# Nanobody variants against a Rhodovibrio acyl carrier protein

Target, acyl carrier protein from Rhodovibrio: MTTFEQVREVLASTLQLGDSVKTFTPETGLLDEIPEFDSMAVVNVVAGLEEHFDIVIDDEELTAEHFATLGSLTVFVDDKLTANAA

Starting nanobody, numbered sequentially along its chain: QVQLVESGGGSVQAGGSLRLSCAASGSTISDYAMAWFRQAPGKGREGVAVINSDASYADAVKGRFTISQDNAKNTLYLQMNSLKPEDTAMYYCAAKRKNPNNPFVVFGPRNAYWGQGTQVTVSS

The predicted pose of the binder on its target:
Amino acid sequence: MTTFEQVREVLASTLQLGDSVKTFTPETGLLDEIPEFDSMAVVNVVAGLEEHFDIVIDDEELTAEHFATLGSLTVFVDDKLTANAA
Amino acid sequence: QVQLVESGGGSVQAGGSLRLSCAASGSTISDYAMAWFRQAPGKGREGVAVINSDASYADAVKGRFTISQDNAKNTLYLQMNSLKPEDTAMYYCAAKRKNPNNPFVVFGPRNAYWGQGTQVTVSS
Repeated sequence: MTTFEQVREVLASTLQLGDSVKTFTPETGLLDEIPEFDSMAVVNVVAGLEEHFDIVIDDEELTAEHFATLGSLTVFVDDKLTANAA
Repeated sequence: QVQLVESGGGSVQAGGSLRLSCAASGSTISDYAMAWFRQAPGKGREGVAVINSDASYADAVKGRFTISQDNAKNTLYLQMNSLKPEDTAMYYCAAKRKNPNNPFVVFGPRNAYWGQGTQVTVSS
């Protein structure tokens, strides 16, 4: 599975979105776009990403742009995976 | 820098209520974003409620759980009403120092402070 597909699955499970995530594209808006993506959603999505990808995410490295779209979140995760692949 | 000790867990029948407490020492909790997490056996840790400026809740507990804090007692609370067997888990208090320039809060195992947990068991 691609990183995009894996991030999409993490969103589906943590936000309980079900099969509706199959219509998501890299341009799909998240923060301030869907009502399920509130403050608690950020906490749980980050925890889900950390667990699924076995990475560490610090809130100091997160910006609103990372959560703007599914694509921008995917790029963030790809960057973390590249940085941790030592 | 901050130490967290949870209490108030126990066994209760479905429909019952419990109030969890998280006593903090070493720092003032008003400087921290505070949260409750829970972990059921064989499952991952999940966030239940967070308070930074406002309270936010997981969908599964909305309307039943209330997070609050008493800065004078340096204590975080979770009021749990209408408990269900699905609420059975170890409940953890977490703290992360507030950054007023960053609206995001991450409660990771190495970048937040955690208590040792208090068990909540809800029987049918």

Every structure and binding effect described here is computed, not measured.

## N99Y and V106Y

What do two tyrosines in CDR3 do? Predicted binding is much weaker than for the starting design, the first baseline. There, binder N99 hydrogen-bonds to target E60, and binder V106 rests against target V46 and D59. The variant has no reliable placement on the target, and neither change can be blamed alone.

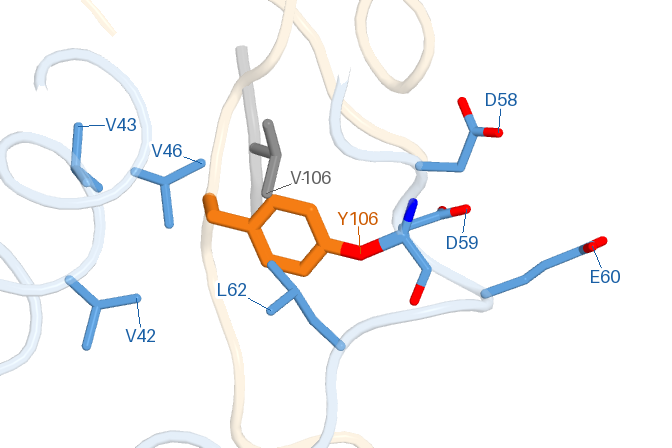
V106Y, with the old side chain gray, the new one orange, and target residues including V46 and D59 blue. Here and below, any dashes link polar atoms that lie close in one sampled model; the text follows the consensus of the predictions, so the two can differ.

## V50A and S56R

How does CDR2 take one smaller and one larger side chain? The modelled interaction gets weaker. Both original residues lie against target M40, whereas the alanine only grazes it and the arginine turns to target S39. Reduced cover of that hydrophobic methionine may be the cost.

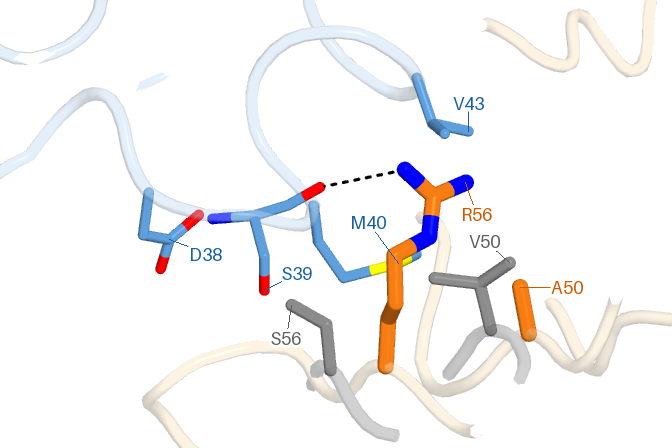
V50A and S56R beside target S39 and M40.

## N102F and F104R

Can CDR3 gain one phenylalanine and give up another? This pair is predicted to be very harmful. In the baseline, binder N102 hydrogen-bonds to the target's D59 backbone, and binder F104 nestles among target L31, V42, L62, T63, A64 and F67. No dependable pose remains, perhaps because charged arginine suits that largely nonpolar patch poorly.

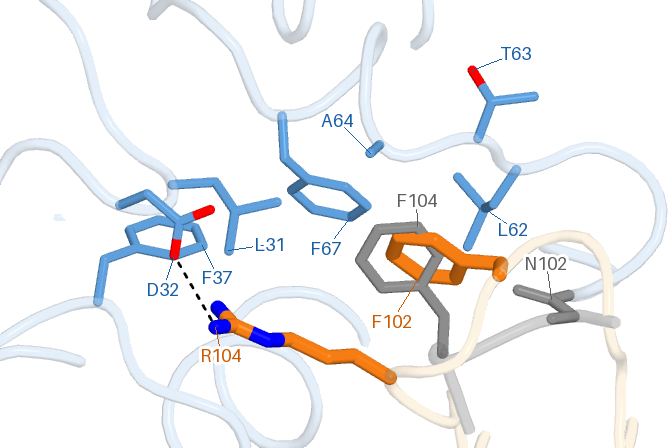
N102F and F104R near target L31, L62 and F67.

## V105R

What follows from arginine at binder position 105? The variant underperforms in silico. The valine only brushes target V43 and D59, yet its replacement leaves the binding mode uncertain. Such light contacts do not explain the result.

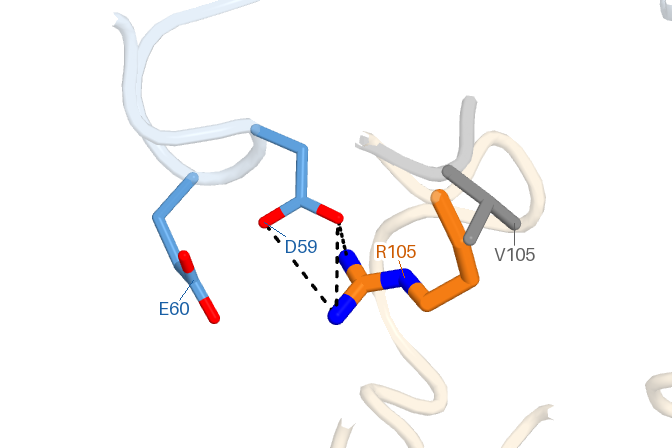
V105R beside target D59 and E60.

## N99G, V105L and V106M

How do a glycine and two longer hydrophobic residues fare? They are predicted to diminish binding sharply. Glycine removes the side chain that bonds to target E60, while methionine may crowd the space by target V46. The complex is too uncertain to confirm either cause.

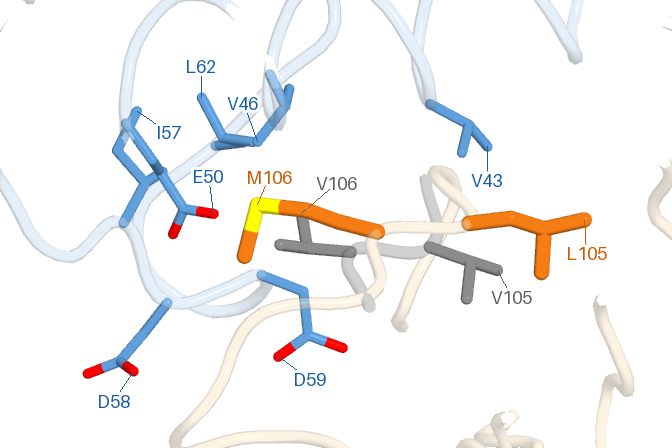
V105L and V106M near target V43, V46 and D59.

## S56T and N111Y

What if two polar residues grow? Predicted binding is weaker. Binder T56 still touches target M40 but lacks serine's hydrogen bond to its backbone, and binder Y111 loses asparagine's bond to the target's I57 backbone. The nanobody also shifts, taking its V106 off target V46.

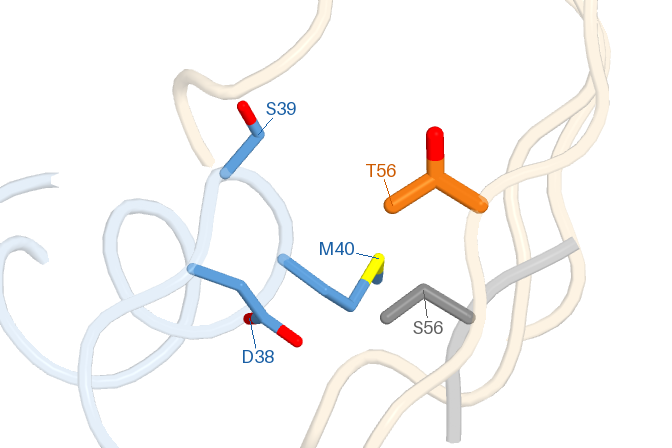
S56T beside target D38, S39 and M40.

## N99H, N102I and V106L

Does CDR3 accept histidine, isoleucine and leucine together? The modelled interaction gets far weaker. All three original residues hydrogen-bond to target D59 or E60, binder V106 through its backbone. Disturbing them together may be why no clear arrangement emerges.

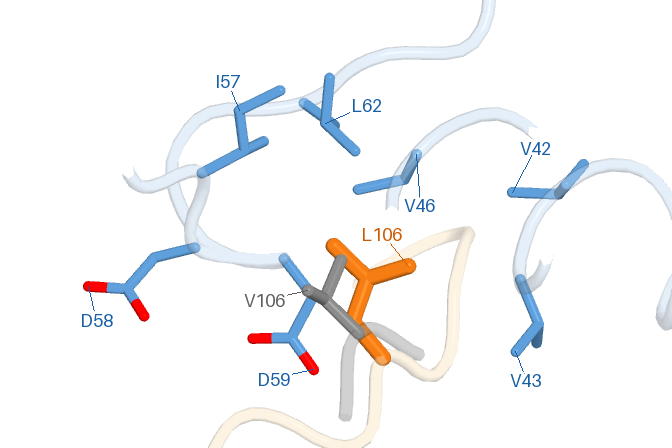
V106L among target V46, D59 and L62.

## N99H and F104Q

What happens when that histidine comes with a glutamine instead? The combination is predicted to be harmful. The variant cannot be placed with confidence, plausibly because polar glutamine is a poor substitute for a ring against target L31, L62 and F67, though the histidine may contribute.

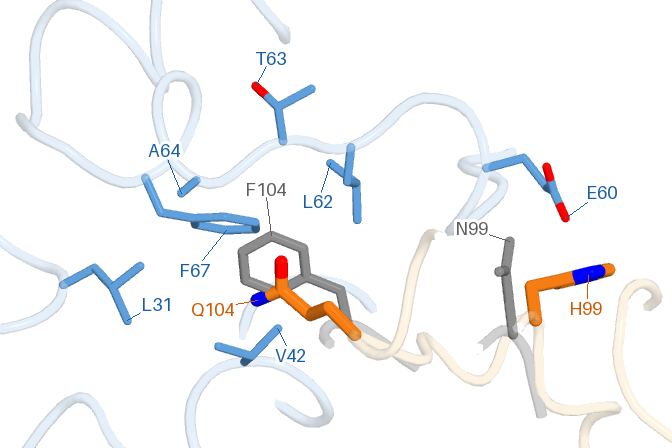
N99H and F104Q laid onto the baseline pose, near target E60, L62 and F67.

## N102Y and G108H

What do two added rings in CDR3 bring? This variant outperforms the baseline in silico and replaces it. Binder Y102 trades asparagine's bond to the target's D59 backbone for packing against target D59 and E60, plus a hydrogen bond to E60. Binder H108 lies on target E50 and V56, where glycine hardly reached. The broader contact may outweigh hydrogen bonds lost from binder V106 and N111, but the two changes' shares are unknown.

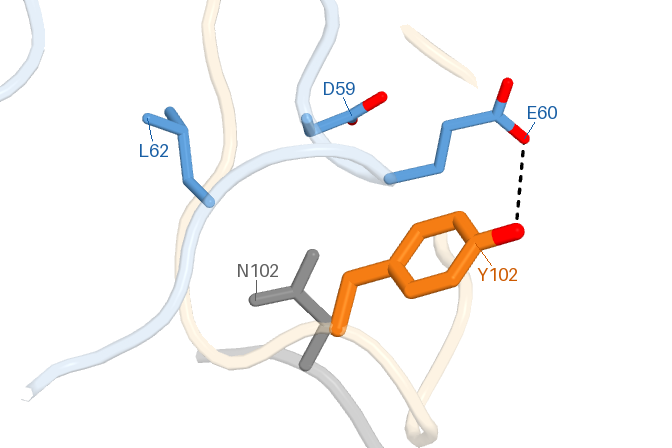
N102Y beside target D59, E60 and L62.

## Y57D and Y102Q

Can smaller polar residues stand in for two tyrosines? Predicted binding is much weaker. Binder Q102 keeps only packing on target E60, and binder D57 loses tyrosine's faint touch on target D38 and M40. Binder S56 also leaves M40, and the salt bridge from binder K62 to target D38 breaks, so the damage may come from both loops.

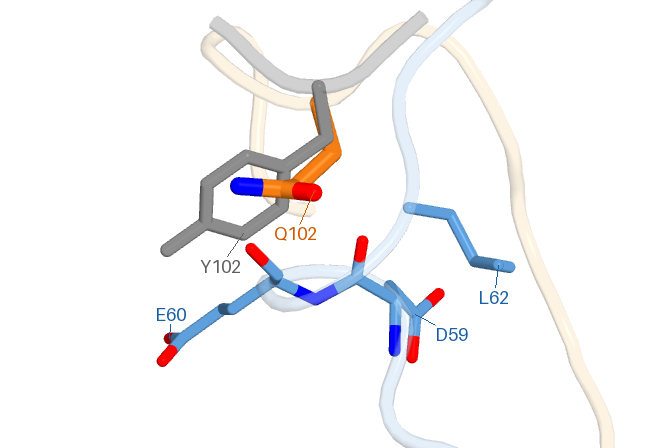
Y102Q beside target D59 and E60.

## V50S

How does serine do at binder position 50? It is predicted to diminish binding. Unlike valine, it scarcely reaches target M40, and binder S56 stops packing there too. As with the earlier alanine, this suggests that the methionine needs enough hydrophobic bulk beside it.

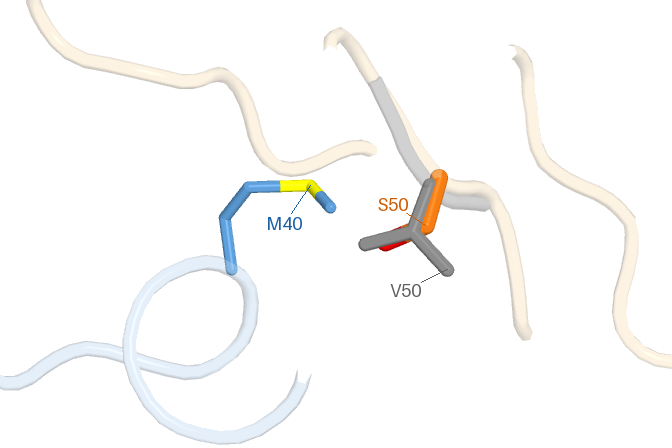
V50S next to target M40.

## Y102P

What does proline do in the tyrosine's place? The variant underperforms badly in silico. Proline touches target D59 but not E60, and binder F107 comes away from target V43. Its constrained backbone may reshape the loop.

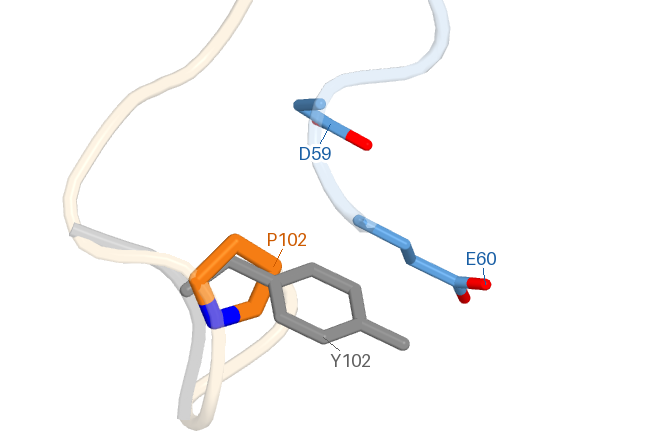
Y102P beside target D59 and E60.

## V106N

Does an amide suit binder position 106? The change is predicted to be very harmful. Valine sits against target V46, D58 and D59, whereas asparagine yields no trustworthy pose. The site seems to favor a compact, branched side chain with some nonpolar surface.

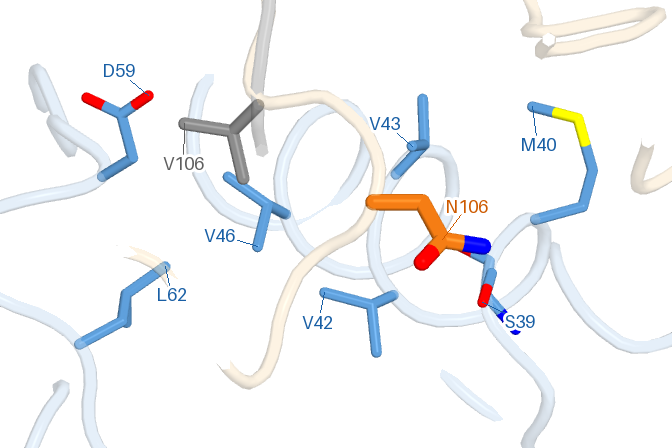
V106N laid onto the baseline pose, near target V46, D59 and L62.

## V106I and N111S

What about isoleucine there, with serine further along? The modelled interaction gets weaker. Binder I106 exchanges contact with target D58 for L62, while binder S111 loses asparagine's slight touch on target V56 and D58. These differences offer no clear explanation.

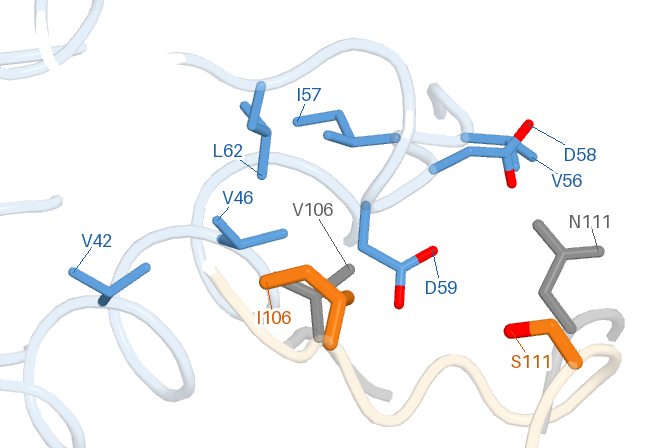
V106I and N111S near target V46, D58 and L62.

## D59S, V106T and N111G

How do serine, threonine and glycine work together? They are predicted to boost binding, and all three enter the baseline. Binder T106 keeps valine's contact with target V46 and adds hydrogen bonds to target D59 and the I57 backbone. Replacing the binder's own D59 removes a negative charge facing an acidic target, leaving a serine that skims target Q16. Binder G111 makes no lasting contact. Threonine is a plausible contributor, but this variant does not isolate it.

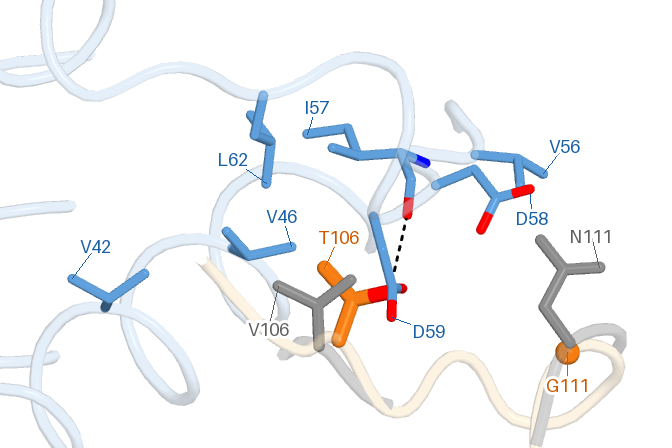
V106T and N111G near target V46, I57 and D59.

## Y102G

What if binder position 102 has no side chain? Predicted binding is weaker. Glycine keeps none of tyrosine's contacts with target D59 and E60, which suggests that the tyrosine itself contributes.

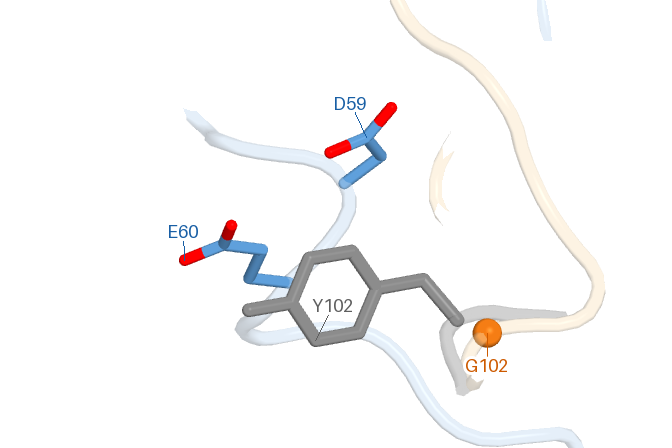
Y102G beside target D59 and E60.

## G111V

And if binder position 111 gains one? The modelled interaction gets stronger, making this the baseline. Valine meets target D58, which glycine did not. Binder T106 now also packs against target I57 and D58, and binder R110 against target V56, so valine may both fill a gap and steady the loop.

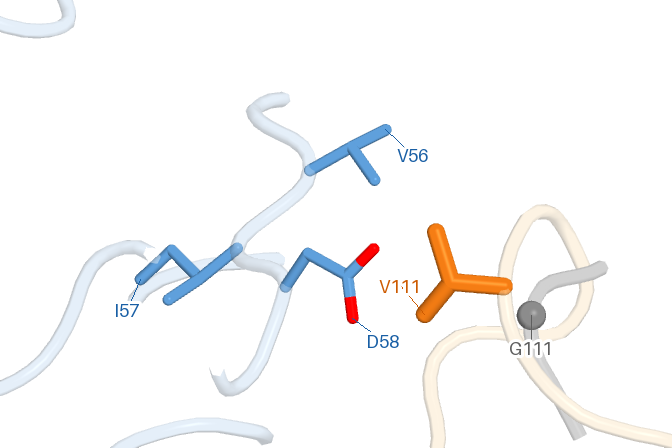
G111V beside target V56, I57 and D58.

## S56R and F104Y

What comes of arginine in CDR2 and an extra hydroxyl in CDR3? The pair is predicted to be harmless but no improvement, so the baseline stays. Binder Y104 touches the same target residues as phenylalanine, and binder R56 contacts target M40 without serine's hydrogen bond. Opposing effects could be cancelling.

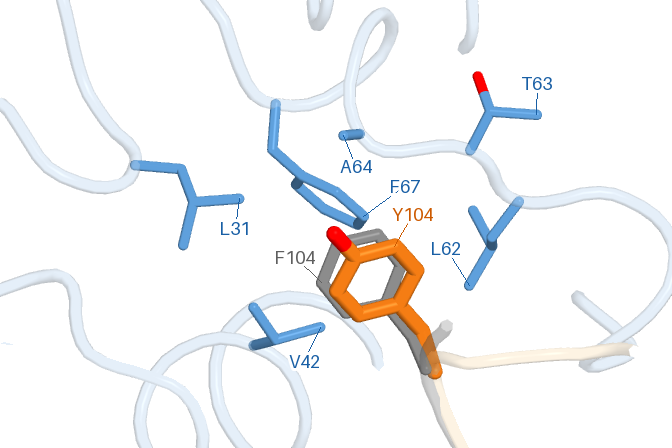
F104Y among target L31, V42, L62 and F67.

## T106S

Does the threonine's methyl group matter? Removing it is predicted to diminish binding greatly. Serine still hydrogen-bonds to target I57 and D59 and adds a bond to target E50, but packing against target V46, I57, D58 and D59 disappears. Hydrogen bonds apparently cannot replace that close fit.

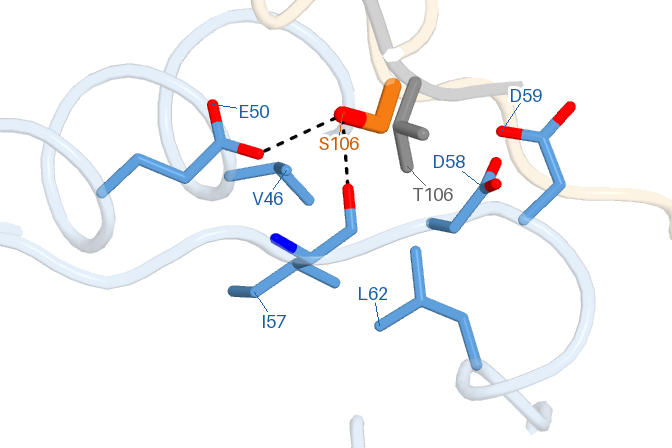
T106S near target V46, E50, I57 and D59.

## The final design

The best design in silico carries D59S, N102Y, V106T, G108H and N111V, the last reached by way of glycine. It has a confidently modelled interface and much stronger predicted binding than the start.

Final sequence: QVQLVESGGGSVQAGGSLRLSCAASGSTISDYAMAWFRQAPGKGREGVAVINSDASYASAVKGRFTISQDNAKNTLYLQMNSLKPEDTAMYYCAAKRKNPNYPFVTFHPRVAYWGQGTQVTVSS

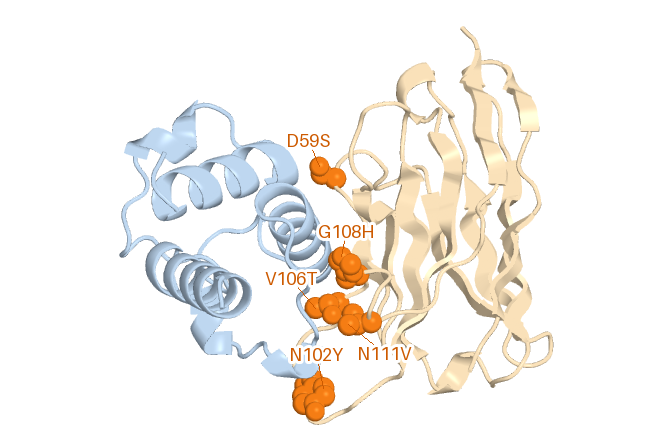
The final complex, with the target pale blue, the binder pale orange, and side chains that differ from the start as orange spheres.

## What this target wants

The predictions favor a CDR3 that combines packing with polar contacts. Binder position 104 suits an aromatic ring against the patch around target L31, L62 and F67. Binder position 106 prefers a small branched residue, with threonine both touching target V46 and bonding to the target's backbone. Along the target's acidic stretch from D58 to E60, the favored binder offers Y102, V111 and salt bridges from K96, while its H108 and R110 cover target V56.

Elsewhere, the models favor the binder's hydrophobic V50 and hydrogen-bonding S56 at target M40. Binder F37 and F107 cover target V43, and binder K62 pairs with target D38, though these three, like K96, are never varied.

The predictions argue against serine at binder position 50, proline or glycine at 102, arginine at 105, and asparagine or serine at 106. Larger residues at 106 and nonaromatic polar ones at 104 also look unfavorable, although that evidence comes only from combined changes.